Reading a series of nanobody variants against TusB/DsrH

The target is the putative sulphur relay protein TusB/DsrH from Vibrio.

Target sequence: MLHIIKTQSAIADAMSYVSDNDAILLVEDAVYVSNTEHSGFTHLSKSISQCYVLEADLNARGVVGFVNSNIQVVDFLGWVALTEQYQQSMTWE

Starting nanobody sequence: ELQLVESGGGLVQAGGSLTVSCAASGRTISTDTVGWSRQAPGKERELVAVIEDDGGTYYADTVKGRFTISRDNAKNTLYLQMNSLKPEDTAMYYCAALVMGDEARSYWGQGTQVTVSG

Predicted complex (target, then binder):
Amino acid sequence: MLHIIKTQSAIADAMSYVSDNDAILLVEDAVYVSNTEHSGFTHLSKSISQCYVLEADLNARGVVGFVNSNIQVVDFLGWVALTEQYQQSMTWE
Amino acid sequence: ELQLVESGGGLVQAGGSLTVSCAASGRTISTDTVGWSRQAPGKERELVAVIEDDGGTYYADTVKGRFTISRDNAKNTLYLQMNSLKPEDTAMYYCAALVMGDEARSYWGQGTQVTVSG
Repeated sequence: MLHIIKTQSAIADAMSYVSDNDAILLVEDAVYVSNTEHSGFTHLSKSISQCYVLEADLNARGVVGFVNSNIQVVDFLGWVALTEQYQQSMTWE
Repeated sequence: ELQLVESGGGLVQAGGSLTVSCAASGRTISTDTVGWSRQAPGKERELVAVIEDDGGTYYADTVKGRFTISRDNAKNTLYLQMNSLKPEDTAMYYCAALVMGDEARSYWGQGTQVTVSG
């Protein structure tokens, strides 16, 4: 399952449905949670190796330098690759 | 099912301008994340420009300031306006759409060739 998370407020609920074989993609305002100092970051901690964040949304918000080093930064083509790897998805907002 | 058809490619001289189009059918793309990628002979496909469902745009550094992505929701069509073209912009240009939901899918067009001479 690919979990696409669009908002900071949706992180906790989305992460409660993540299994070991799932991927998490942070887009839009959810990209702020990729910072270790963000209050919502602890929701990602146990699944950090499954986490991806969209570069375009980080750049638009000026926060690319604050992403936790264990989260994989991907562009639009990386997002396409995730949709090809995970045929089922859910969007959280 | 979503289908994407690119058009408007061709031969253009360096410094010139060209607009490529991506006509969508089967569903409205106004709420999708859509974009352009390109592939030159012997090179990997690279991202050119993206427009997100909220209207936010992204450009690759190599095209920023020269290319403009836009979407006409009434015509269900994505555009890429290319100005100040360089021989390095020569590539097959592909339109792509990301459809989100419980069956997140990527859709690709067949591409339109842009050749920049000189």

All the structures described here are computational predictions, and each outcome comes from scoring the modelled interface, not from a measurement.

What happens when M100L replaces a methionine in the binder's CDR3 loop with leucine? The candidate ranks better than the starting design. Methionine lies against the target's I4, W79 and T91, whereas the shorter, branched leucine keeps only W79. Elsewhere, binder W108 gains a hydrogen bond to target E84, and binder T33 loses its packing against W79. The gain may therefore reflect how the whole interface settles. M100L is carried forward in the running best.

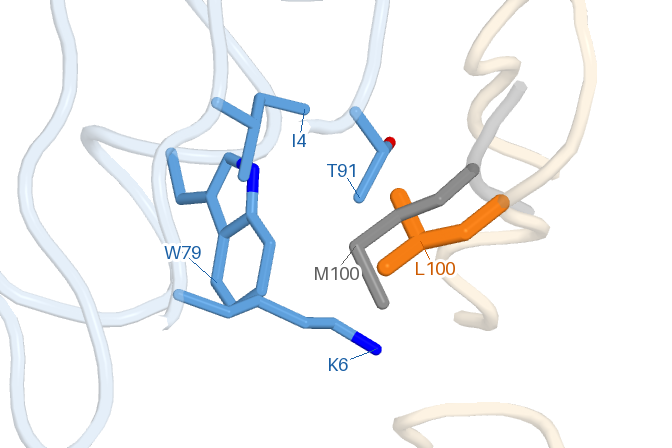
M100L is shown with target I4, K6, W79 and T91, with the old side chain in gray, the new one in orange and target residues in blue. Throughout, dashed lines are the polar contacts of just the one model drawn; the text goes by what most predictions agree on, which may be fewer bonds.

How does the design respond to D53S, which removes a negative charge from CDR2? Predicted binding is essentially unchanged. The aspartate sits near the target's E28, which is also negative, while serine only grazes that residue. Any relief from repulsion seems to count for little in this setting, and the running best keeps D53.

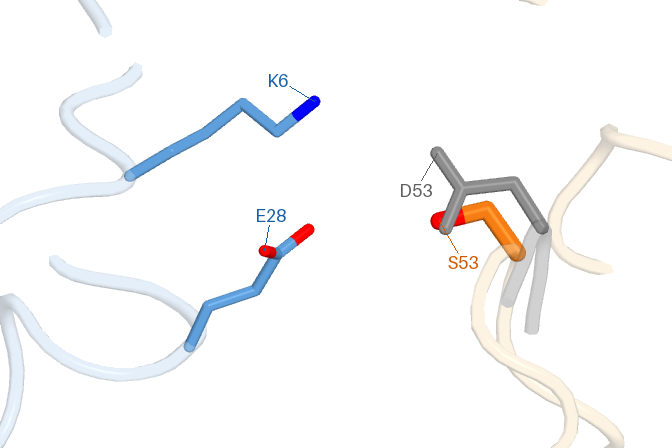
The binder's D53S edit is shown beside target K6 and E28.

What comes of Y58D, which trades an aromatic ring in CDR2 for a short acidic side chain? This candidate is expected to be a much stronger binder. Tyrosine makes only glancing contact with target E55. Aspartate rests against target A56 and forms a hydrogen bond with N59, whose amide is a natural partner for a carboxylate. These contacts appear to outweigh the cost of a negative charge near E55. Y58D joins the running best.

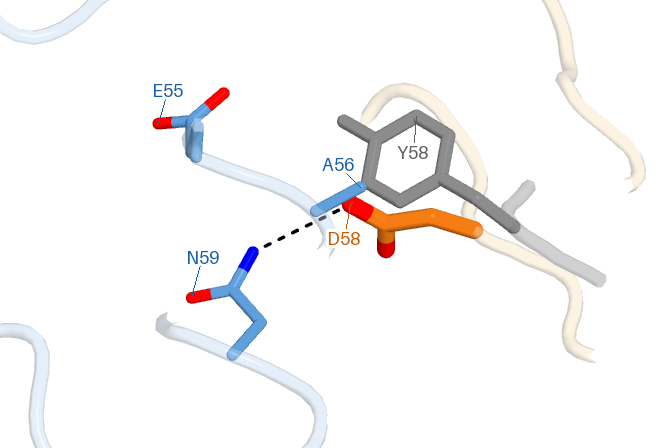
Y58D is shown with target E55, A56 and N59.

Does it matter if D102E lengthens an acidic side chain in CDR3 by one carbon? The candidate ranks about the same as the running best. Aspartate brushes the target's S89, and glutamate brushes S89 and M90. Neither engages the surface firmly, which may be why the added reach makes so little difference. D102 stays.

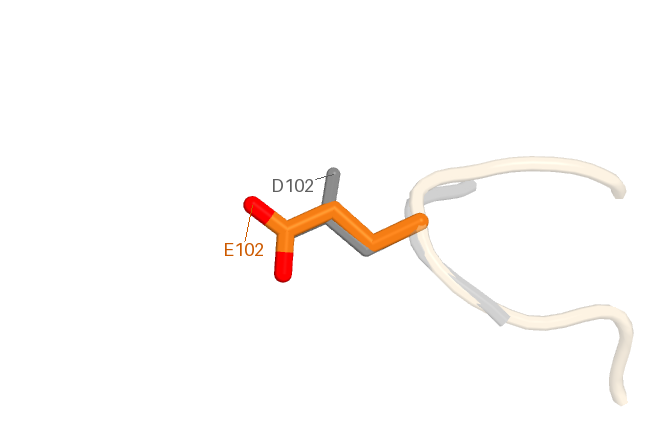
D102E is shown with no target residue near enough to draw.

How does L98F, a larger hydrophobic residue in CDR3, fare? Predicted binding is greatly reduced. Leucine fits against F76, W79 and V80, a nonpolar patch on a target helix. With phenylalanine, the binder cannot be placed reliably, so there are no new contacts to interpret. A rigid ring may simply be too bulky for this site, and L98 is retained.

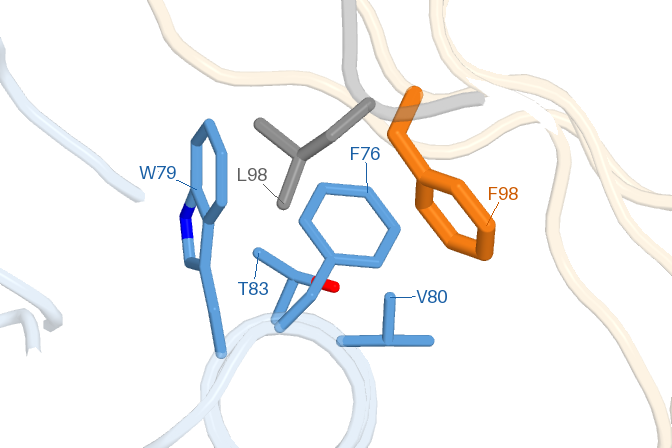
L98F is shown with target F76, W79, V80 and T83.

What if L100S puts a small polar residue at CDR3 position 100? The result is far inferior by the score. Leucine's packing against target W79 disappears, and serine only skims target K6 and T91. Binder S106 also switches its hydrogen bond from target E84 to T83. Since both methionine and leucine reach W79, this position probably needs enough nonpolar surface to cover the tryptophan. The running best keeps L100.

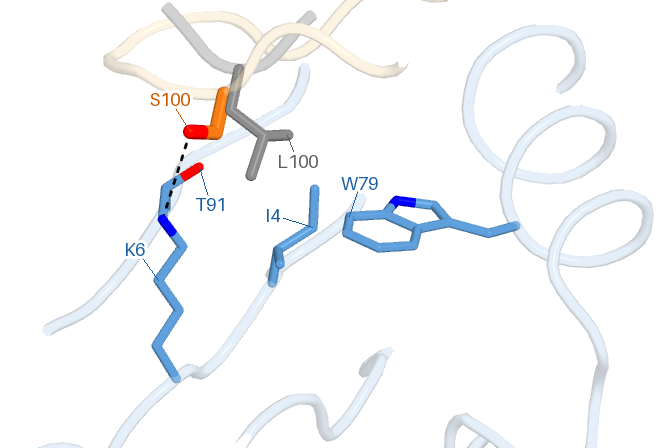
L100S is shown among target I4, K6, W79 and T91.

Where does D58I, an exchange of acid for hydrocarbon in CDR2, leave the design? It ranks far worse. Isoleucine still lies against target A56 and avoids the like charge near E55, but its side chain cannot hydrogen bond with N59. Binder S106 again moves its bond from target E84 to T83. Touching A56 is apparently not enough without the polar contact, so D58 remains.

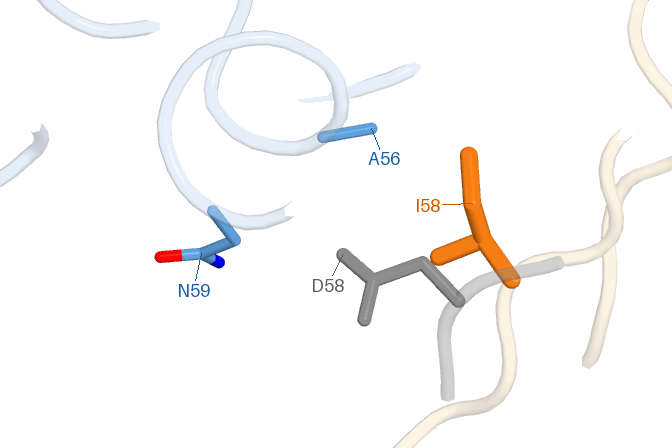
D58I is shown next to target A56 and N59.

What is the effect of G35W, which swaps the smallest residue for the largest in CDR1? A much weaker binder is expected. Glycine is just within reach of target F76, and the tryptophan variant has no dependable modelled placement. The likely explanation is that glycine leaves room for the target helix to approach and an indole ring takes that room away. G35 is kept.

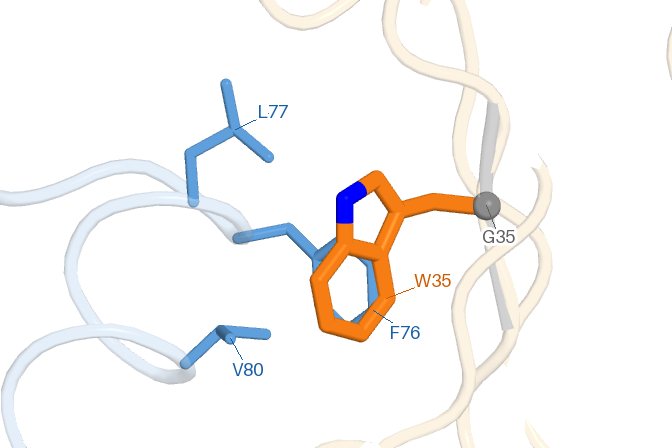
G35W is laid onto the earlier design's pose, with target F76, L77 and V80.

And what of R105G, which strips a long, positive side chain from CDR3? Predicted binding falls sharply. Arginine has only marginal contact with target T83, yet the glycine variant yields no trustworthy complex. The contacts do not explain this, though arginine might help the loop hold its shape. The edit is dropped.

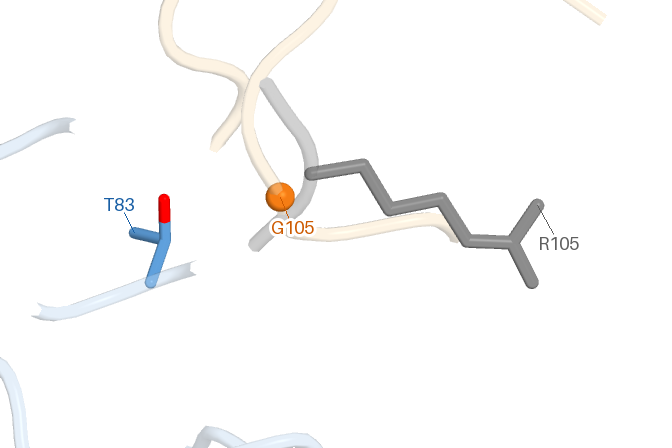
R105G is shown near target T83.

How does the candidate with D102S, a neutral residue in place of a CDR3 acid, compare? It is inferior by the score. Both side chains only graze target S89, so the contacts offer no clear cause. Because glutamate is tolerated here and serine is less so, the negative charge itself may be useful. D102 stays in place.

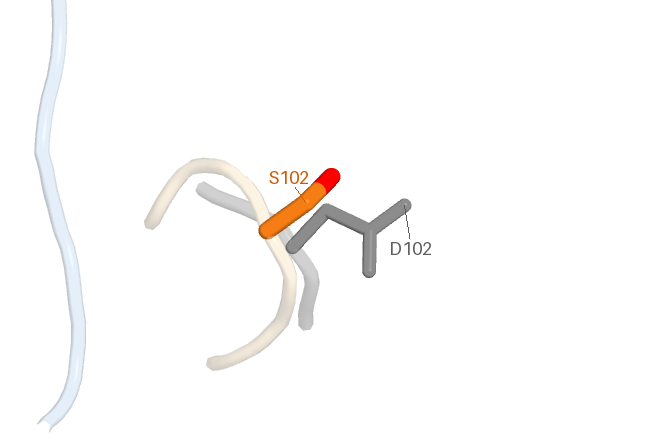
D102S is shown without target residues, as none lies close enough.

What follows when E103G removes the neighbouring CDR3 side chain? The candidate ranks worse. Glutamate lies against Q88 on a target strand, while glycine makes only faint contact with target S89, M90 and T91. Binder D102 gains a backbone-to-backbone hydrogen bond with T91, but this seems not to repay the lost packing or the added flexibility of glycine. E103 is retained.

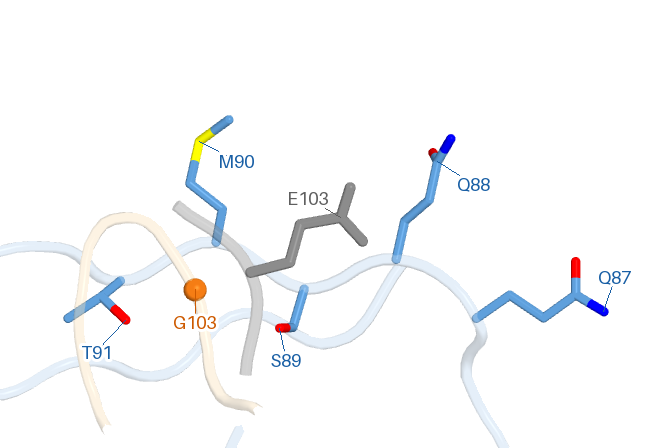
E103G is shown along target Q87, Q88, S89, M90 and T91.

What does R105L do by placing a hydrophobic side chain at CDR3 position 105? It leaves the design far inferior by the score. Arginine's light touch on target T83 gives way to a complex too uncertain to read. Leucine and glycine both fare badly, which suggests that arginine's charge or length matters in a way its target contacts do not reveal. R105 remains.

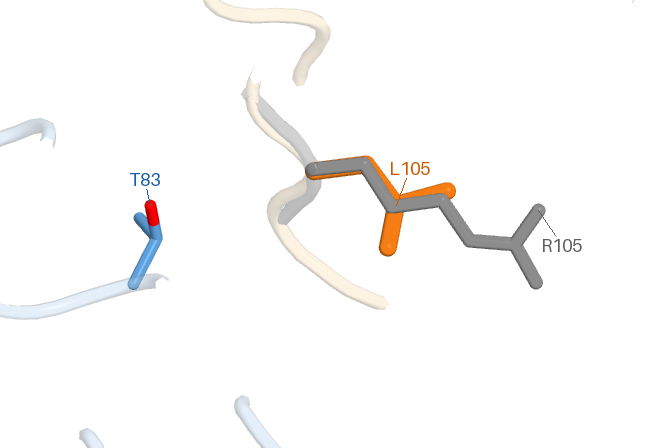
R105L is shown beside target T83.

How does E52L, which turns a CDR2 acid into a nonpolar residue, affect the design? Predicted binding is improved. Glutamate holds its negative charge close to the target's D57. Leucine removes that pairing and settles against target A56, whose methyl group suits a hydrocarbon neighbour. Less repulsion and new packing probably both contribute, and E52L becomes part of the running best.

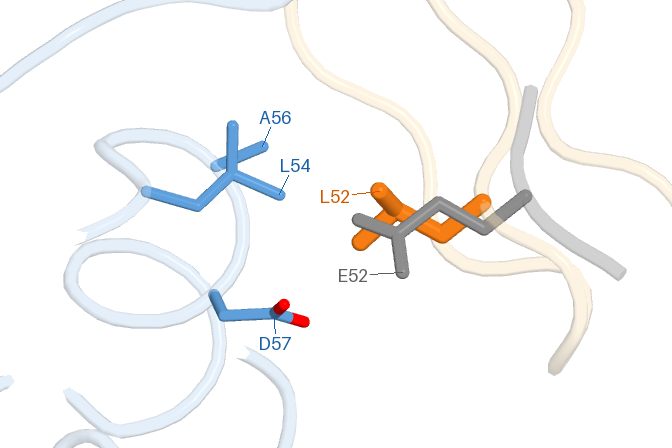
E52L is shown with target L54, A56 and D57.

What happens with S106R, which brings a long, positive side chain into CDR3? The candidate is expected to be a far weaker binder. Serine sits against target V80 and donates a hydrogen bond to E84. Arginine could in principle pair with that glutamate, but no reliable bound arrangement emerges. The space may admit only a small residue, and S106 is kept.

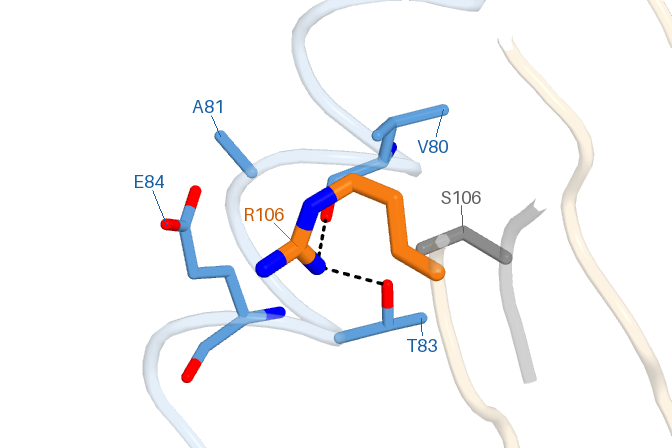
S106R is shown with target V80, A81, T83 and E84.

What does D53S do now that the binder's CDR2 carries L52 and D58? This time the candidate is superior by the score. Aspartate again faces the like charge of target E28, but the serine hydroxyl now forms a hydrogen bond with that glutamate. The intervening edits may have positioned the loop to allow this, although their roles cannot be separated. An edit's value can depend on its neighbours, and D53S is carried forward.

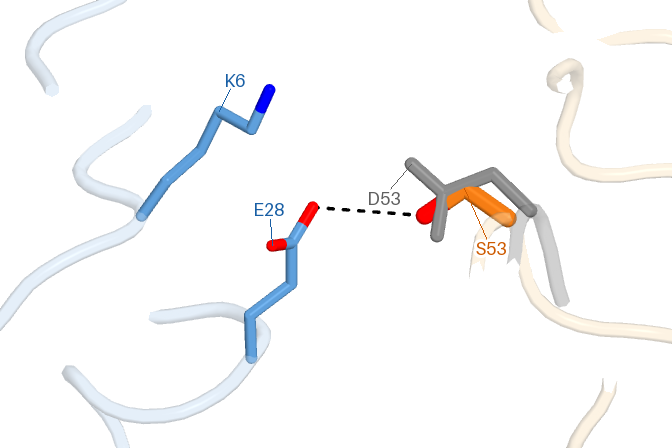
D53S is shown with target K6 and E28.

How does D58G, which leaves this CDR2 position without a side chain, turn out? Predicted binding is much reduced. Aspartate packs against target A56 and N59 and hydrogen bonds to the latter, whereas glycine holds no lasting contact. Escaping the charge of target E55 does not appear to compensate. Tyrosine, isoleucine and glycine all lack the N59 bond, which supports its importance. D58 stays.

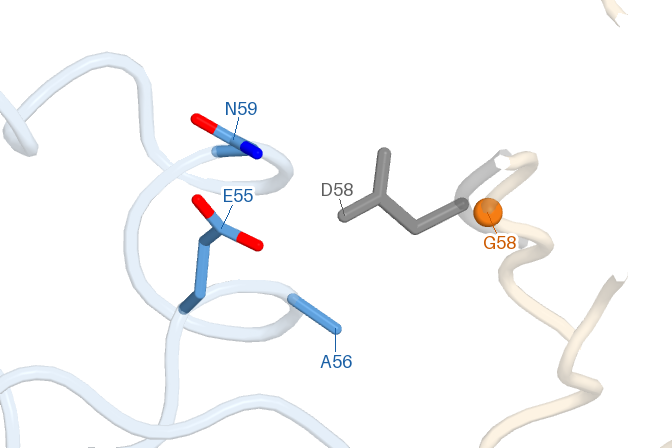
D58G is shown near target E55, A56 and N59.

What about L98Y, which puts a hydroxyl-bearing ring into CDR3? It ranks far below the running best. Leucine nestles against target F76, W79 and V80, while the tyrosine variant finds no convincing position on the target. Taken with the phenylalanine result, this suggests that the patch suits a compact aliphatic side chain better than an aromatic one. L98 remains.

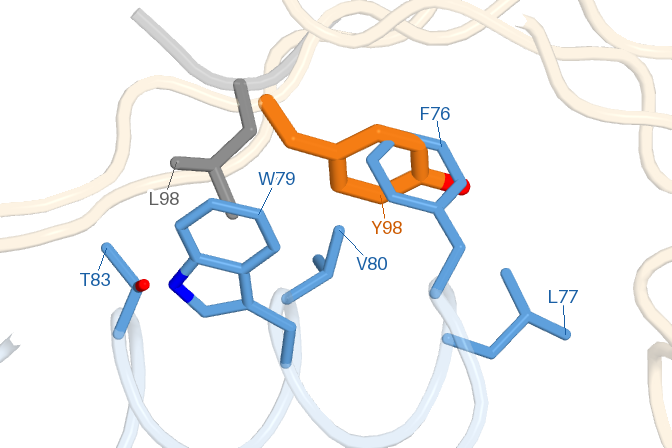
L98Y is laid onto the earlier design's pose, with target F76, L77, W79, V80 and T83.

How does the design take G35H, a polar ring in CDR1? The candidate is far inferior by the score. Glycine only just meets target F76, and with histidine the binding arrangement is uncertain. Two chemically different rings give the same outcome here, so crowding is a plausible shared cause. The running best keeps G35.

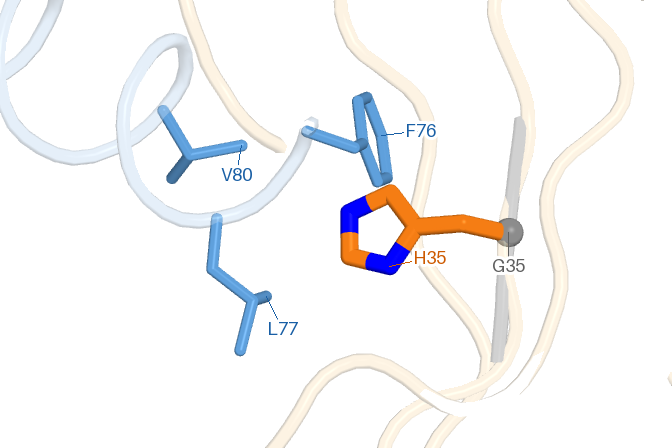
G35H is overlaid on the earlier design's pose, with target F76, L77 and V80.

What results from V50A, which shortens a hydrophobic side chain in CDR2? A weaker binder is expected. Alanine still contacts target F76, as valine does, but binder L52 loses its packing against target D57, and binder D58 loses its hydrogen bond to target N59. Valine's bulk may help hold the rest of CDR2 in position, and V50 is retained.

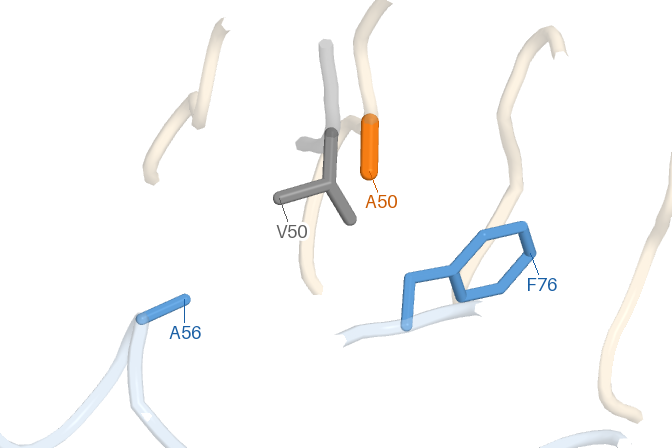
V50A is shown with target A56 and F76.

The best design overall combines E52L, D53S, Y58D and M100L. It ranks far better than the start, and its interface is predicted with confidence.

Final nanobody sequence: ELQLVESGGGLVQAGGSLTVSCAASGRTISTDTVGWSRQAPGKERELVAVILSDGGTDYADTVKGRFTISRDNAKNTLYLQMNSLKPEDTAMYYCAALVLGDEARSYWGQGTQVTVSG

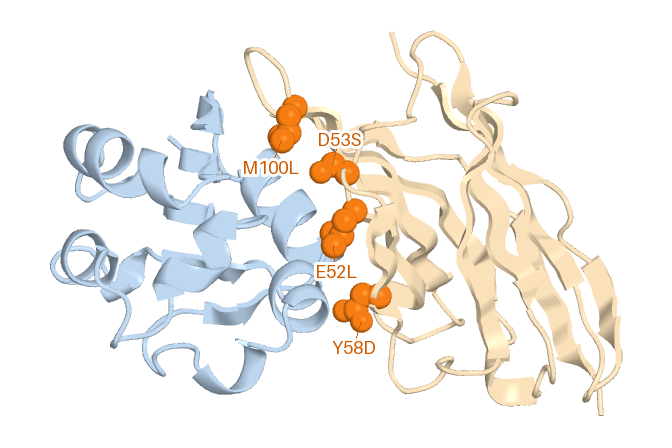
The final complex is shown with the target in pale blue, the binder in pale orange and the side chains that differ from the start as orange spheres.

The predictions favor a binder that covers the target's helical patch of F76, L77, W79 and V80 with closely fitting, mostly hydrophobic side chains. Among the variants tried, that means leucine at binder positions 98 and 100 and valine at 50. The binder's T33, S37, L47, A96 and W108 also meet this patch, although no edit tests them.

Around that core, the predictions favor short polar side chains with specific partners: binder D58 with target N59, binder S53 with target E28, and binder S106 with target E84. Leucine suits binder position 52, beside target A56 and D57. In CDR3, they favor keeping E103 against the target's Q88 and S89, an acid at 102 and arginine at 105, though contacts do not account for the latter two.

The changes to avoid are rings at binder positions 35 and 98, arginine at 106, and smaller replacements at 50, 58, 100 and 103. Removing an acid near the target's own acids is favored where the replacement makes a contact of its own, as at 52 and 53, and disfavored where it gives up a hydrogen bond, as at 58.